The target is a FixH family protein from a Vulcanimicrobiota bacterium, possibly just one domain of it.

Target sequence: MRHLFVLAAAALLITACNSSKQTTTSGSSSDLSVSTEFSPDPPRQGDETLTITVKDPSGSAVKGASVKIATTMPDMSMTGPRATAQDNGDGTYTAHLRLRYATMWQFDISATGNGKTGVAQVKQDVK

The starting design is a 64-residue minibinder: NPVDRMSDADVRAMFREFIRQQRARGLTTEEIIRKSTSSRRPRLRRHFIRLLERYLAIGGKIPQ

Structure prediction before any mutation:
């Protein structure tokens, strides 16, 4: 009697191509995972909706976080709008931003919750 | 250059907002124009020169 067919099922994550969602950063100084979806995707000049997902290190949704977005236009050293994202109650957060100019935009996202912090930085070339 | 994609209204608005933001950092308009047109940051220099060129071409006045 043998018992040892333990496969490391390397779950190869077959990434559906969400080309604009790939830019998330969770640094070692960051205790929360922050990921961002853009709508429209890719972003265009005008009204933009960001959906931010916040998870703890175990992968569980974090509700009740303070999620803030700051924007810049780095090619011109300009600041853009800021927002506090609305808590949807399920670990996702929604922000509305007006991307007034067709230029490079940088989104700096911070989440604070459960005594922990997470950050992400995303760049988008807005057409 | 992204400035080439902008409408005239956006050119006017972006130029004036750029000046406003730099003045809030303590620079005069004259200093902003001089430093931006001679900036050692090539993306900033190139974008600002183009923005200024378009702003003047559409009849924009330099903010005081």
């Amino acid at each position: 009697m043998r018992h040892l067919f333990v496969l490391a099922a390397a779950a190869l994550l077959i990434t559906a191509c969400n080309s604009s969602k790939q830019t998330t950063t969770s640094g070692s100084s960051s205790d929360l995972s922050v990921s961002t979806e853009f709508s429209p995707d890719p972003p265009r000049q005008g009204d933009e909706t960001l959906t931010i997902t916040v998870k703890d290190p175990s992968g569980s949704a974090v509700k009740g976080a303070s999620v803030k977005i700051a924007t810049t236009m780095p090619d011109m050293s300009m600041t853009g709008p800021r927002a506090t994202a609305q808590d949807n109650g399920d670990g996702t957060y929604t922000a509305h931003l007006r991307l007034r100019y067709a230029t490079m935009w940088q989104f700096d996202i911070s989440a604070t919750g459960n005594g922990k912090t997470g950050v992400a930085q995303v760049k988008q070339d807005v057409k | 250059n992204p400035v080439d994609r902008m409408s005239d209204a956006d050119v006017r608005a972006m130029f004036r907002e750029f000046i406003r933001q730099q003045r809030a950092r303590g620079l005069t308009t004259e200093e902003i124009i001089r430093k931006s047109t001679s900036s050692r940051r090539p993306r900033l220099r190139r974008h600002f020169i183009r923005l200024l060129e378009r702003y003047l071409a559409i009849g924009g006045k330099i903010p005081q």

The site on the target comprises a helical turn (P74, D75, M76), strand residues (M73, S77, M78, T79, D125, V126) and loop residues (Q45, R100 to T103, K127). All structures and binding effects described here are computed, not measured. Replacements are always in the binder, and each trial is compared with the parent sequence, the best design up to that point.

## Trial 1: D10E and H47R

Problem: Is the binder predicted to bind the target better with D10E and H47R?

Solution: No, far worse. In helix 1, E10 keeps the aspartate's hydrogen bond to the target's Q45. In helix 3, R47 lies against the target's D75 and M76, as histidine did, and adds a salt bridge to D75. The binder's F48 loses M76, however, so the bridge may come at a cost in packing. Neither replacement is kept.

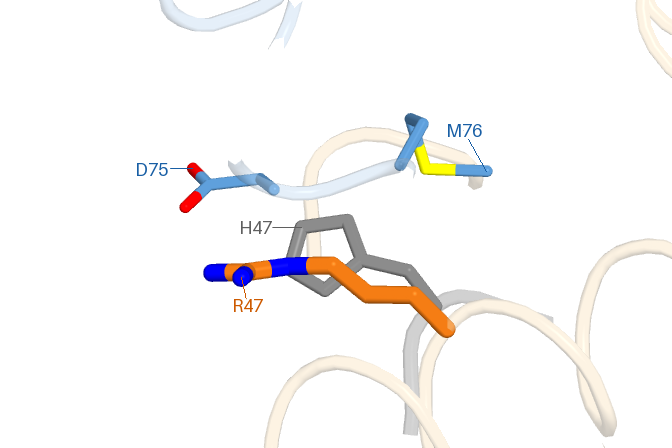
H47R beside the target's D75 and M76, with the old side chain gray, the new one orange and target residues blue. Here and below, any dashes link polar atoms that lie close in one sampled model; some don't hold up in repeat predictions, and the text doesn't count them.

## Trial 2: M14K and L51Y

Problem: Is a colleague right to expect poorer binding with M14K and L51Y?

Solution: Yes, predicted binding is far poorer. M14, in helix 1, nestles among the target's M76, M78 and Y101, while L51, in helix 3, only grazes M76. The variant cannot be placed reliably on the target, so its contacts are unknown. A charge in that nonpolar cluster is a plausible cause, though the bulkier tyrosine may contribute. Both are dropped.

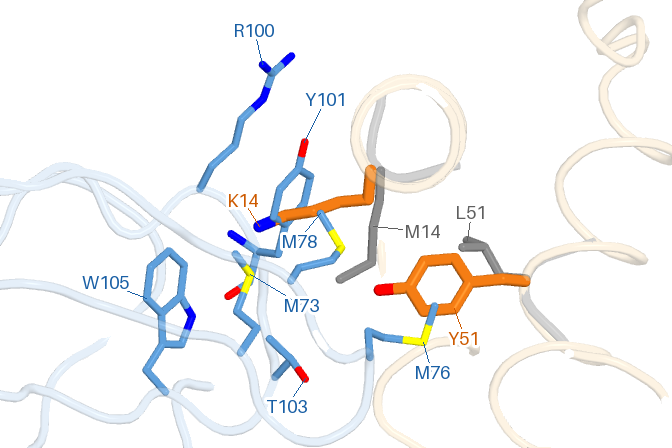
M14K and L51Y laid onto the earlier design's pose, near target residues including M76, M78 and Y101.

## Trial 3: R5K and Q21D

Problem: Which is predicted to bind more tightly, the parent sequence or its variant with R5K and Q21D?

Solution: The parent sequence, by a wide margin. In the opening loop, K5 loses arginine's salt bridge to the target's D125 yet stays near the like-charged K127. In helix 1, Q21 rests on the target's M78 and hydrogen-bonds to T79, whereas D21 holds no lasting contact. Both shorter side chains probably fall short, and a new hydrogen bond from the binder's E17 to the target's Y101 does not compensate.

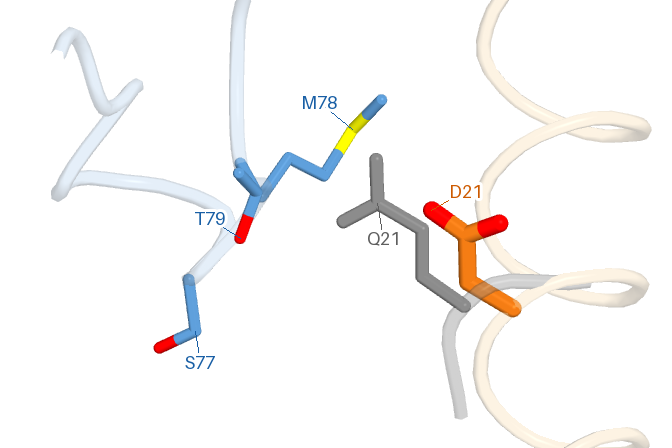
Q21D with the target's S77, M78 and T79.

## Trial 4: L44V

Problem: Does L44V make this a weaker binder in the prediction?

Solution: No, a stronger one. This helix 3 position trades contact with the target's M76 for D75. The binder's A13 now meets Y101, its L51 reaches M76 and its H47 hydrogen-bonds to T103, although its R41 lets go of the P74 backbone. The smaller side chain may let this design settle more snugly. L44V enters the parent sequence.

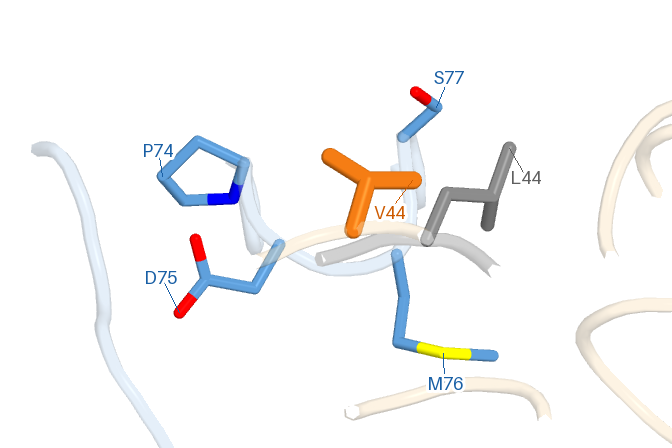
L44V with the target's P74, D75, M76 and S77.

## Trial 5: P2A and V44L

Problem: If the parent sequence acquires P2A and V44L, which way is binding expected to move?

Solution: Sharply downward. In the opening loop, proline sits against the target's T103, which alanine only brushes. L44 returns to the target's M76, and the contacts that A13, H47 and L51 gained in trial 4 disappear. Either replacement could contribute, and the parent sequence keeps P2 and V44.

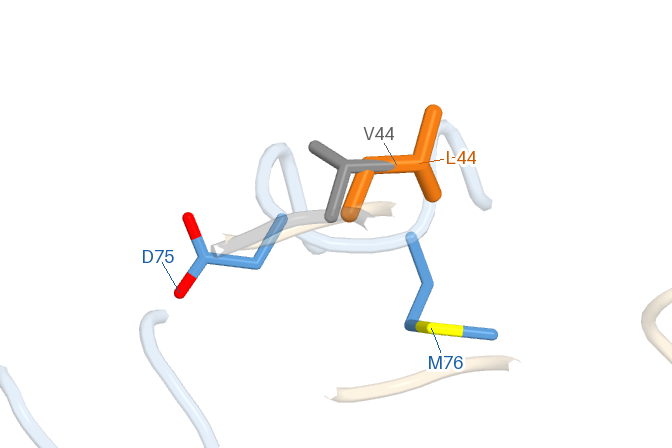
V44L with the target's D75 and M76, the old binder laid onto the new pose.

## Trial 6: A13K

Problem: Is predicted binding diminished in the A13K variant?

Solution: Yes, greatly. A13, in helix 1, fits against the target's Y101. Lysine gives up that contact and brings a positive charge close to the target's R100, so repulsion is a likely cause. Alanine stays.

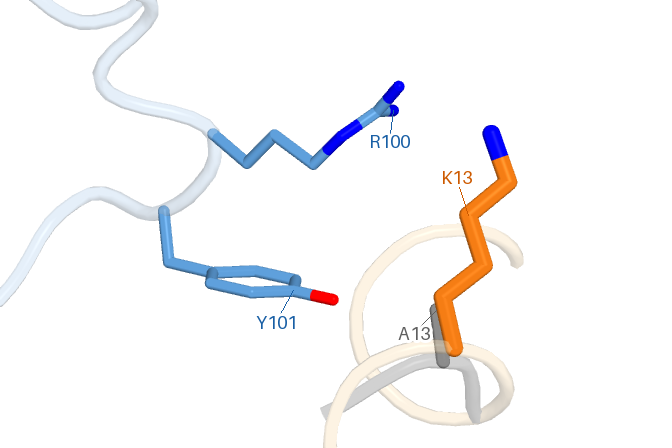
A13K beside the target's R100 and Y101.

## Trial 7: Q22R

Problem: Does the modelled binder hold the target better with Q22R?

Solution: Yes, better. From helix 1, glutamine hydrogen-bonds to the backbone of the target's S77, and arginine reaches the M76 backbone as well. Its long side chain and broad donor group suit backbone oxygens. That apparently outweighs the binder's M14 and H47 losing the target's T103, and V44 slipping off D75. Q22R is carried forward.

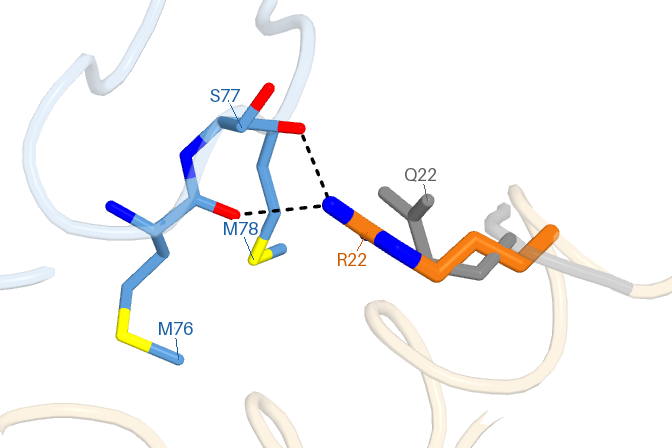
Q22R with the target's M76, S77 and M78.

## Trial 8: A13D and V44L

Problem: A colleague expects poorer binding with A13D and V44L. Does the prediction agree?

Solution: No, it indicates stronger binding. D13 retains alanine's packing and backbone hydrogen bond with the target's Y101, adding a side-chain hydrogen bond to it and a salt bridge to R100. V44 now only skims the target, whereas L44 rests on M76. The binder's M6 gains contact with Y101, while its D10 loses Y101 and its Q21 packs less against T79. Charge pairing is a plausible benefit, but the credit cannot be divided. Both replacements join the parent sequence.

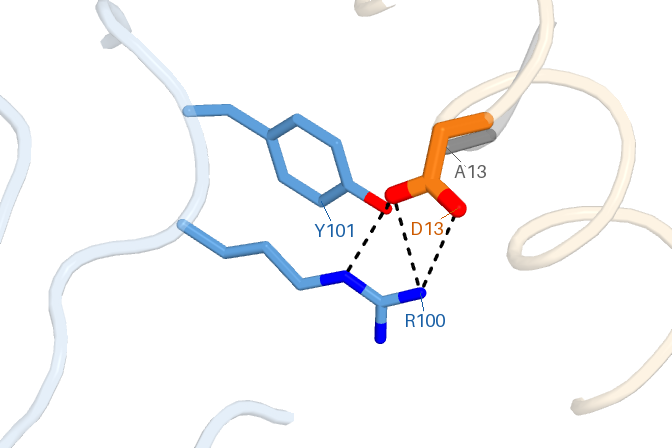
A13D beside the target's R100 and Y101.

## Trial 9: H47L

Problem: Which is computed to bind more tightly, the H47L variant or the parent sequence?

Solution: Neither; they look equivalent. Leucine covers the target's D75 and M76 as histidine does, and the binder's R41 regains its hydrogen bond to the P74 backbone. Packing seems to be this position's main role here. H47 stays.

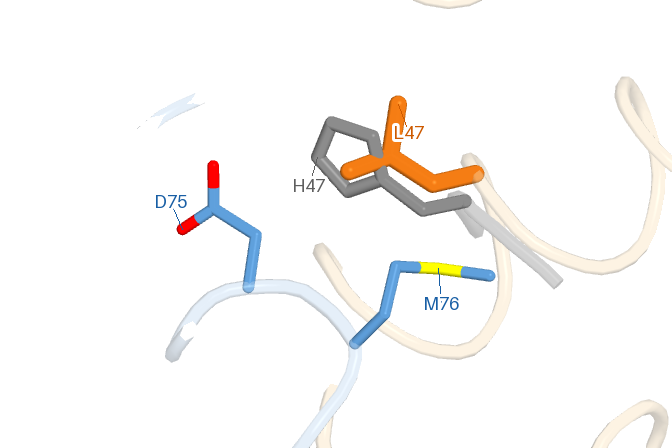
H47L against the target's D75 and M76.

## Trial 10: E17R and L44Y

Problem: Do E17R and L44Y weaken predicted binding?

Solution: Yes, severely. E17, in helix 1, lies along the target's M78 and forms a salt bridge with R100. Arginine keeps the M78 contact and hydrogen-bonds to Y101, but presses a like charge against R100. Y44 still touches the target's M76, while the binder's Q21 loses M78 and its D13 loses the backbone bond to Y101. Charge reversal is a likely culprit, though tyrosine's bulk may share the blame. Both are discarded.

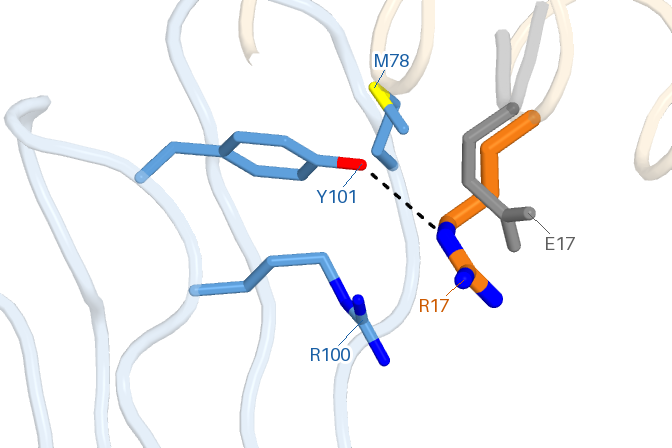
E17R with the target's M78, R100 and Y101.

## Trial 11: D13E and Q21N

Problem: Were the parent sequence to acquire D13E and Q21N, where would predicted binding go?

Solution: Far downward. The longer E13 keeps the salt bridge to the target's R100 and still touches Y101, but no longer hydrogen-bonds to it. The shorter N21 loses its hold on the target's M78 and T79, as D21 did. Both replacements preserve the chemistry, suggesting that length matters at one or both positions. Neither is kept.

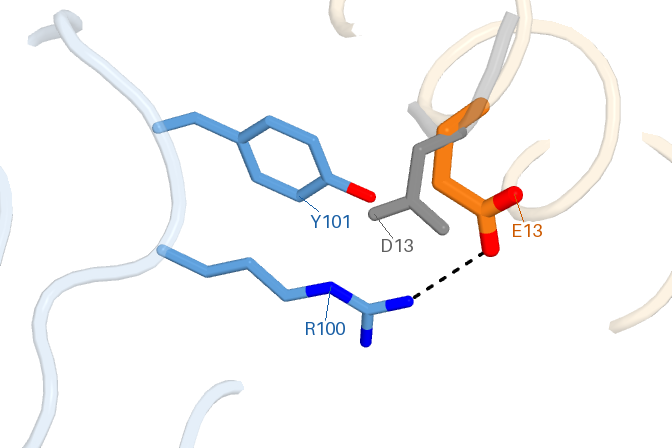
D13E beside the target's R100 and Y101.

## Trial 12: P2T and R43L

Problem: Is computed binding diminished with P2T and R43L?

Solution: No, it is about the same. T2 preserves proline's contact with the target's T103 and adds a hydrogen bond. In helix 3, L43 gives up arginine's packing and salt bridge with the target's D75. Gain and loss may cancel, or both may be minor. The parent sequence is unchanged.

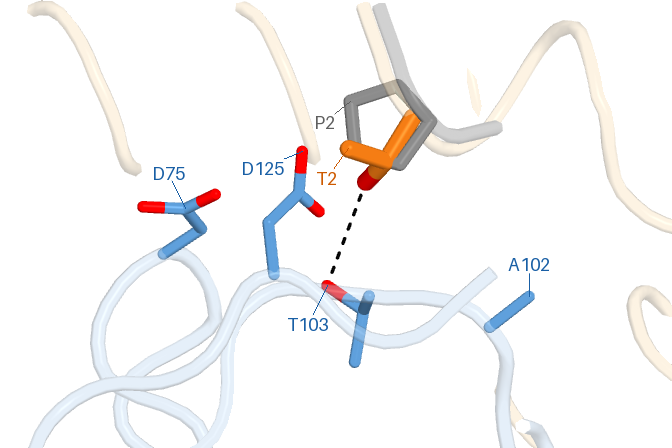
P2T with the target's D75, A102, T103 and D125.

## Trial 13: D13Y

Problem: Is the binder predicted to bind better with D13Y?

Solution: No, worse. Tyrosine leans on the target's R100 but cannot form a salt bridge, and the interactions of this position with Y101 vanish. The binder shifts, making new contacts through P2, V3 and D10, while its R5 loses the target's D125 and V126. A large neutral ring seems a poor substitute for the compact acid, so D13 remains.

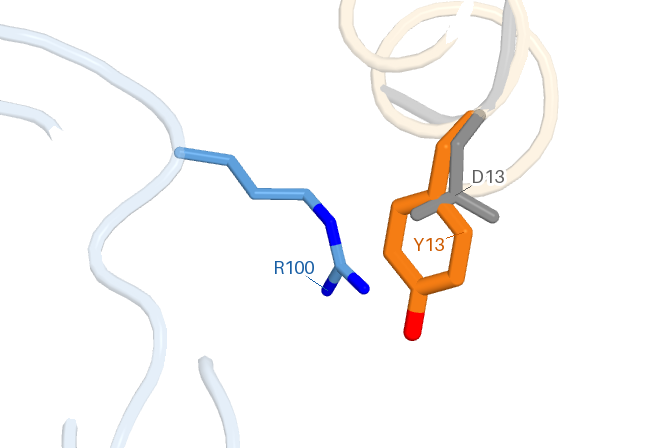
D13Y with the target's R100, the old binder laid onto the new pose.

## Trial 14: F48L

Problem: Is it true, as a colleague thinks, that F48L lowers predicted binding?

Solution: No, binding is comparable. From helix 3, leucine meets the target's M76 as phenylalanine does. Other contacts reshuffle, with the binder's V3 gaining M76 and its F18 losing it. An aromatic ring appears unnecessary here, but without a gain F48 is retained.

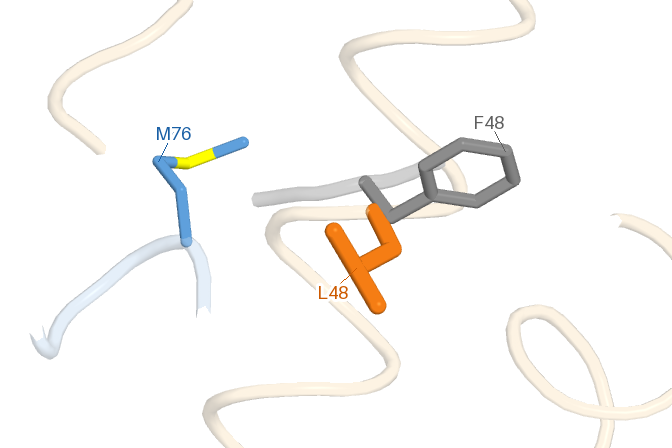
F48L against the target's M76.

## Trial 15: M6L

Problem: Between the M6L variant and the parent sequence, which is expected to bind more tightly?

Solution: Neither stands out. M6, in the opening loop, rests on the target's Y101, which leucine only grazes. The binder's D10 picks up Y101 and its R5 hydrogen-bonds to the A102 backbone, while its P2 leaves T103. The methionine contact looks dispensable, though M6 stays.

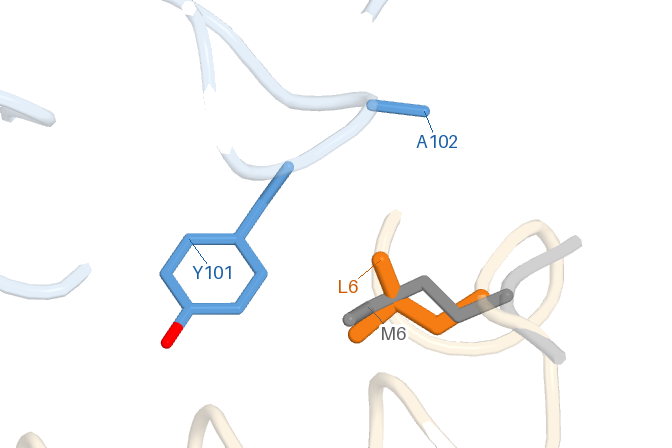
M6L near the target's Y101 and A102.

## Trial 16: E17I and L44F

Problem: Do E17I and L44F make the modelled binder weaker?

Solution: Yes, much weaker. I17 touches the target's M78 and R100 but forfeits the salt bridge. F44 spreads across the target's M76 and S77, while the binder's Q21 loses M78 and its R5 loses V126. As in trial 10, an acid is removed and a ring added together, so their effects cannot be separated. Both are dropped.

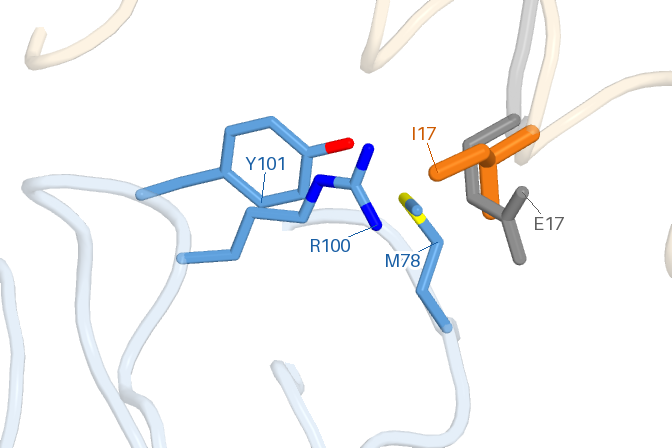
E17I with the target's M78, R100 and Y101.

## Trial 17: F18L

Problem: If the parent sequence takes on F18L, which way does predicted binding move?

Solution: Probably nowhere. In helix 1, leucine bridges the target's M76 and M78 just as phenylalanine does. The binder's L44 and H47 gain contacts, while its M6, D13 and Q21 lose some. Nonpolar cover seems sufficient here, and F18 is left in place.

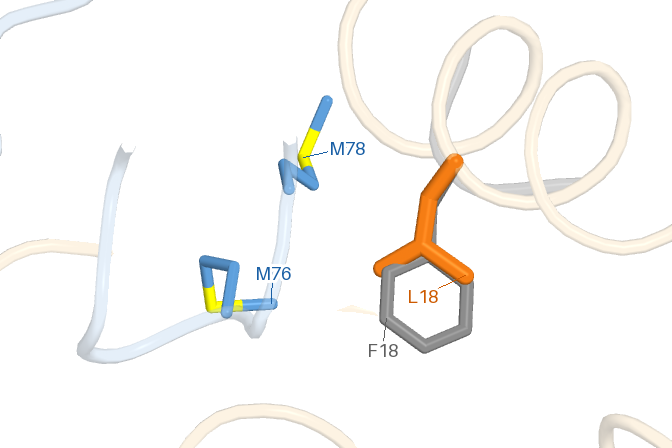
F18L against the target's M76 and M78.

## The final design

The best design comes from trial 8 and differs from the start by A13D and Q22R, with position 44 back at leucine. It is predicted to bind far better than the starting design, through a confidently modelled interface.

Final sequence: NPVDRMSDADVRDMFREFIRQRRARGLTTEEIIRKSTSSRRPRLRRHFIRLLERYLAIGGKIPQ

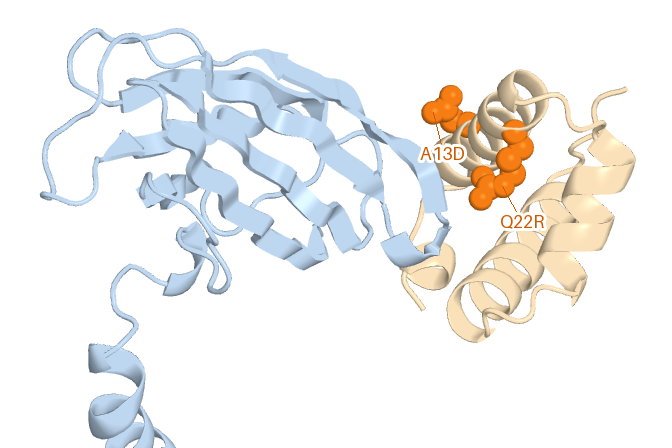
The whole final complex, with the target pale blue, the binder pale orange and side chains that differ from the start as orange spheres.

## What this target wants

The predictions favor nonpolar cover over the target's M76 and M78, supplied by the binder's M14, F18, L44, H47, F48 and L51. Leucine serves about equally well at 18, 47 or 48, each tried alone. At 44, the choice between valine and leucine seems to depend on the rest of the design.

Around this patch, they favor polar side chains with the right charge and reach. The binder's D13 and E17 pair with the target's R100, and D13 also hydrogen-bonds to Y101. Its Q21 reaches T79, its R22 binds the backbone of M76 and S77, and its R5 pairs with D125.

The clearest things to avoid are lysine or tyrosine at 13, each tested alone. The predictions also disfavor lysine at 14, losing the acid at 17, shortening 21, rings at 44 and arginine at 47, though each of these was tested only alongside another replacement.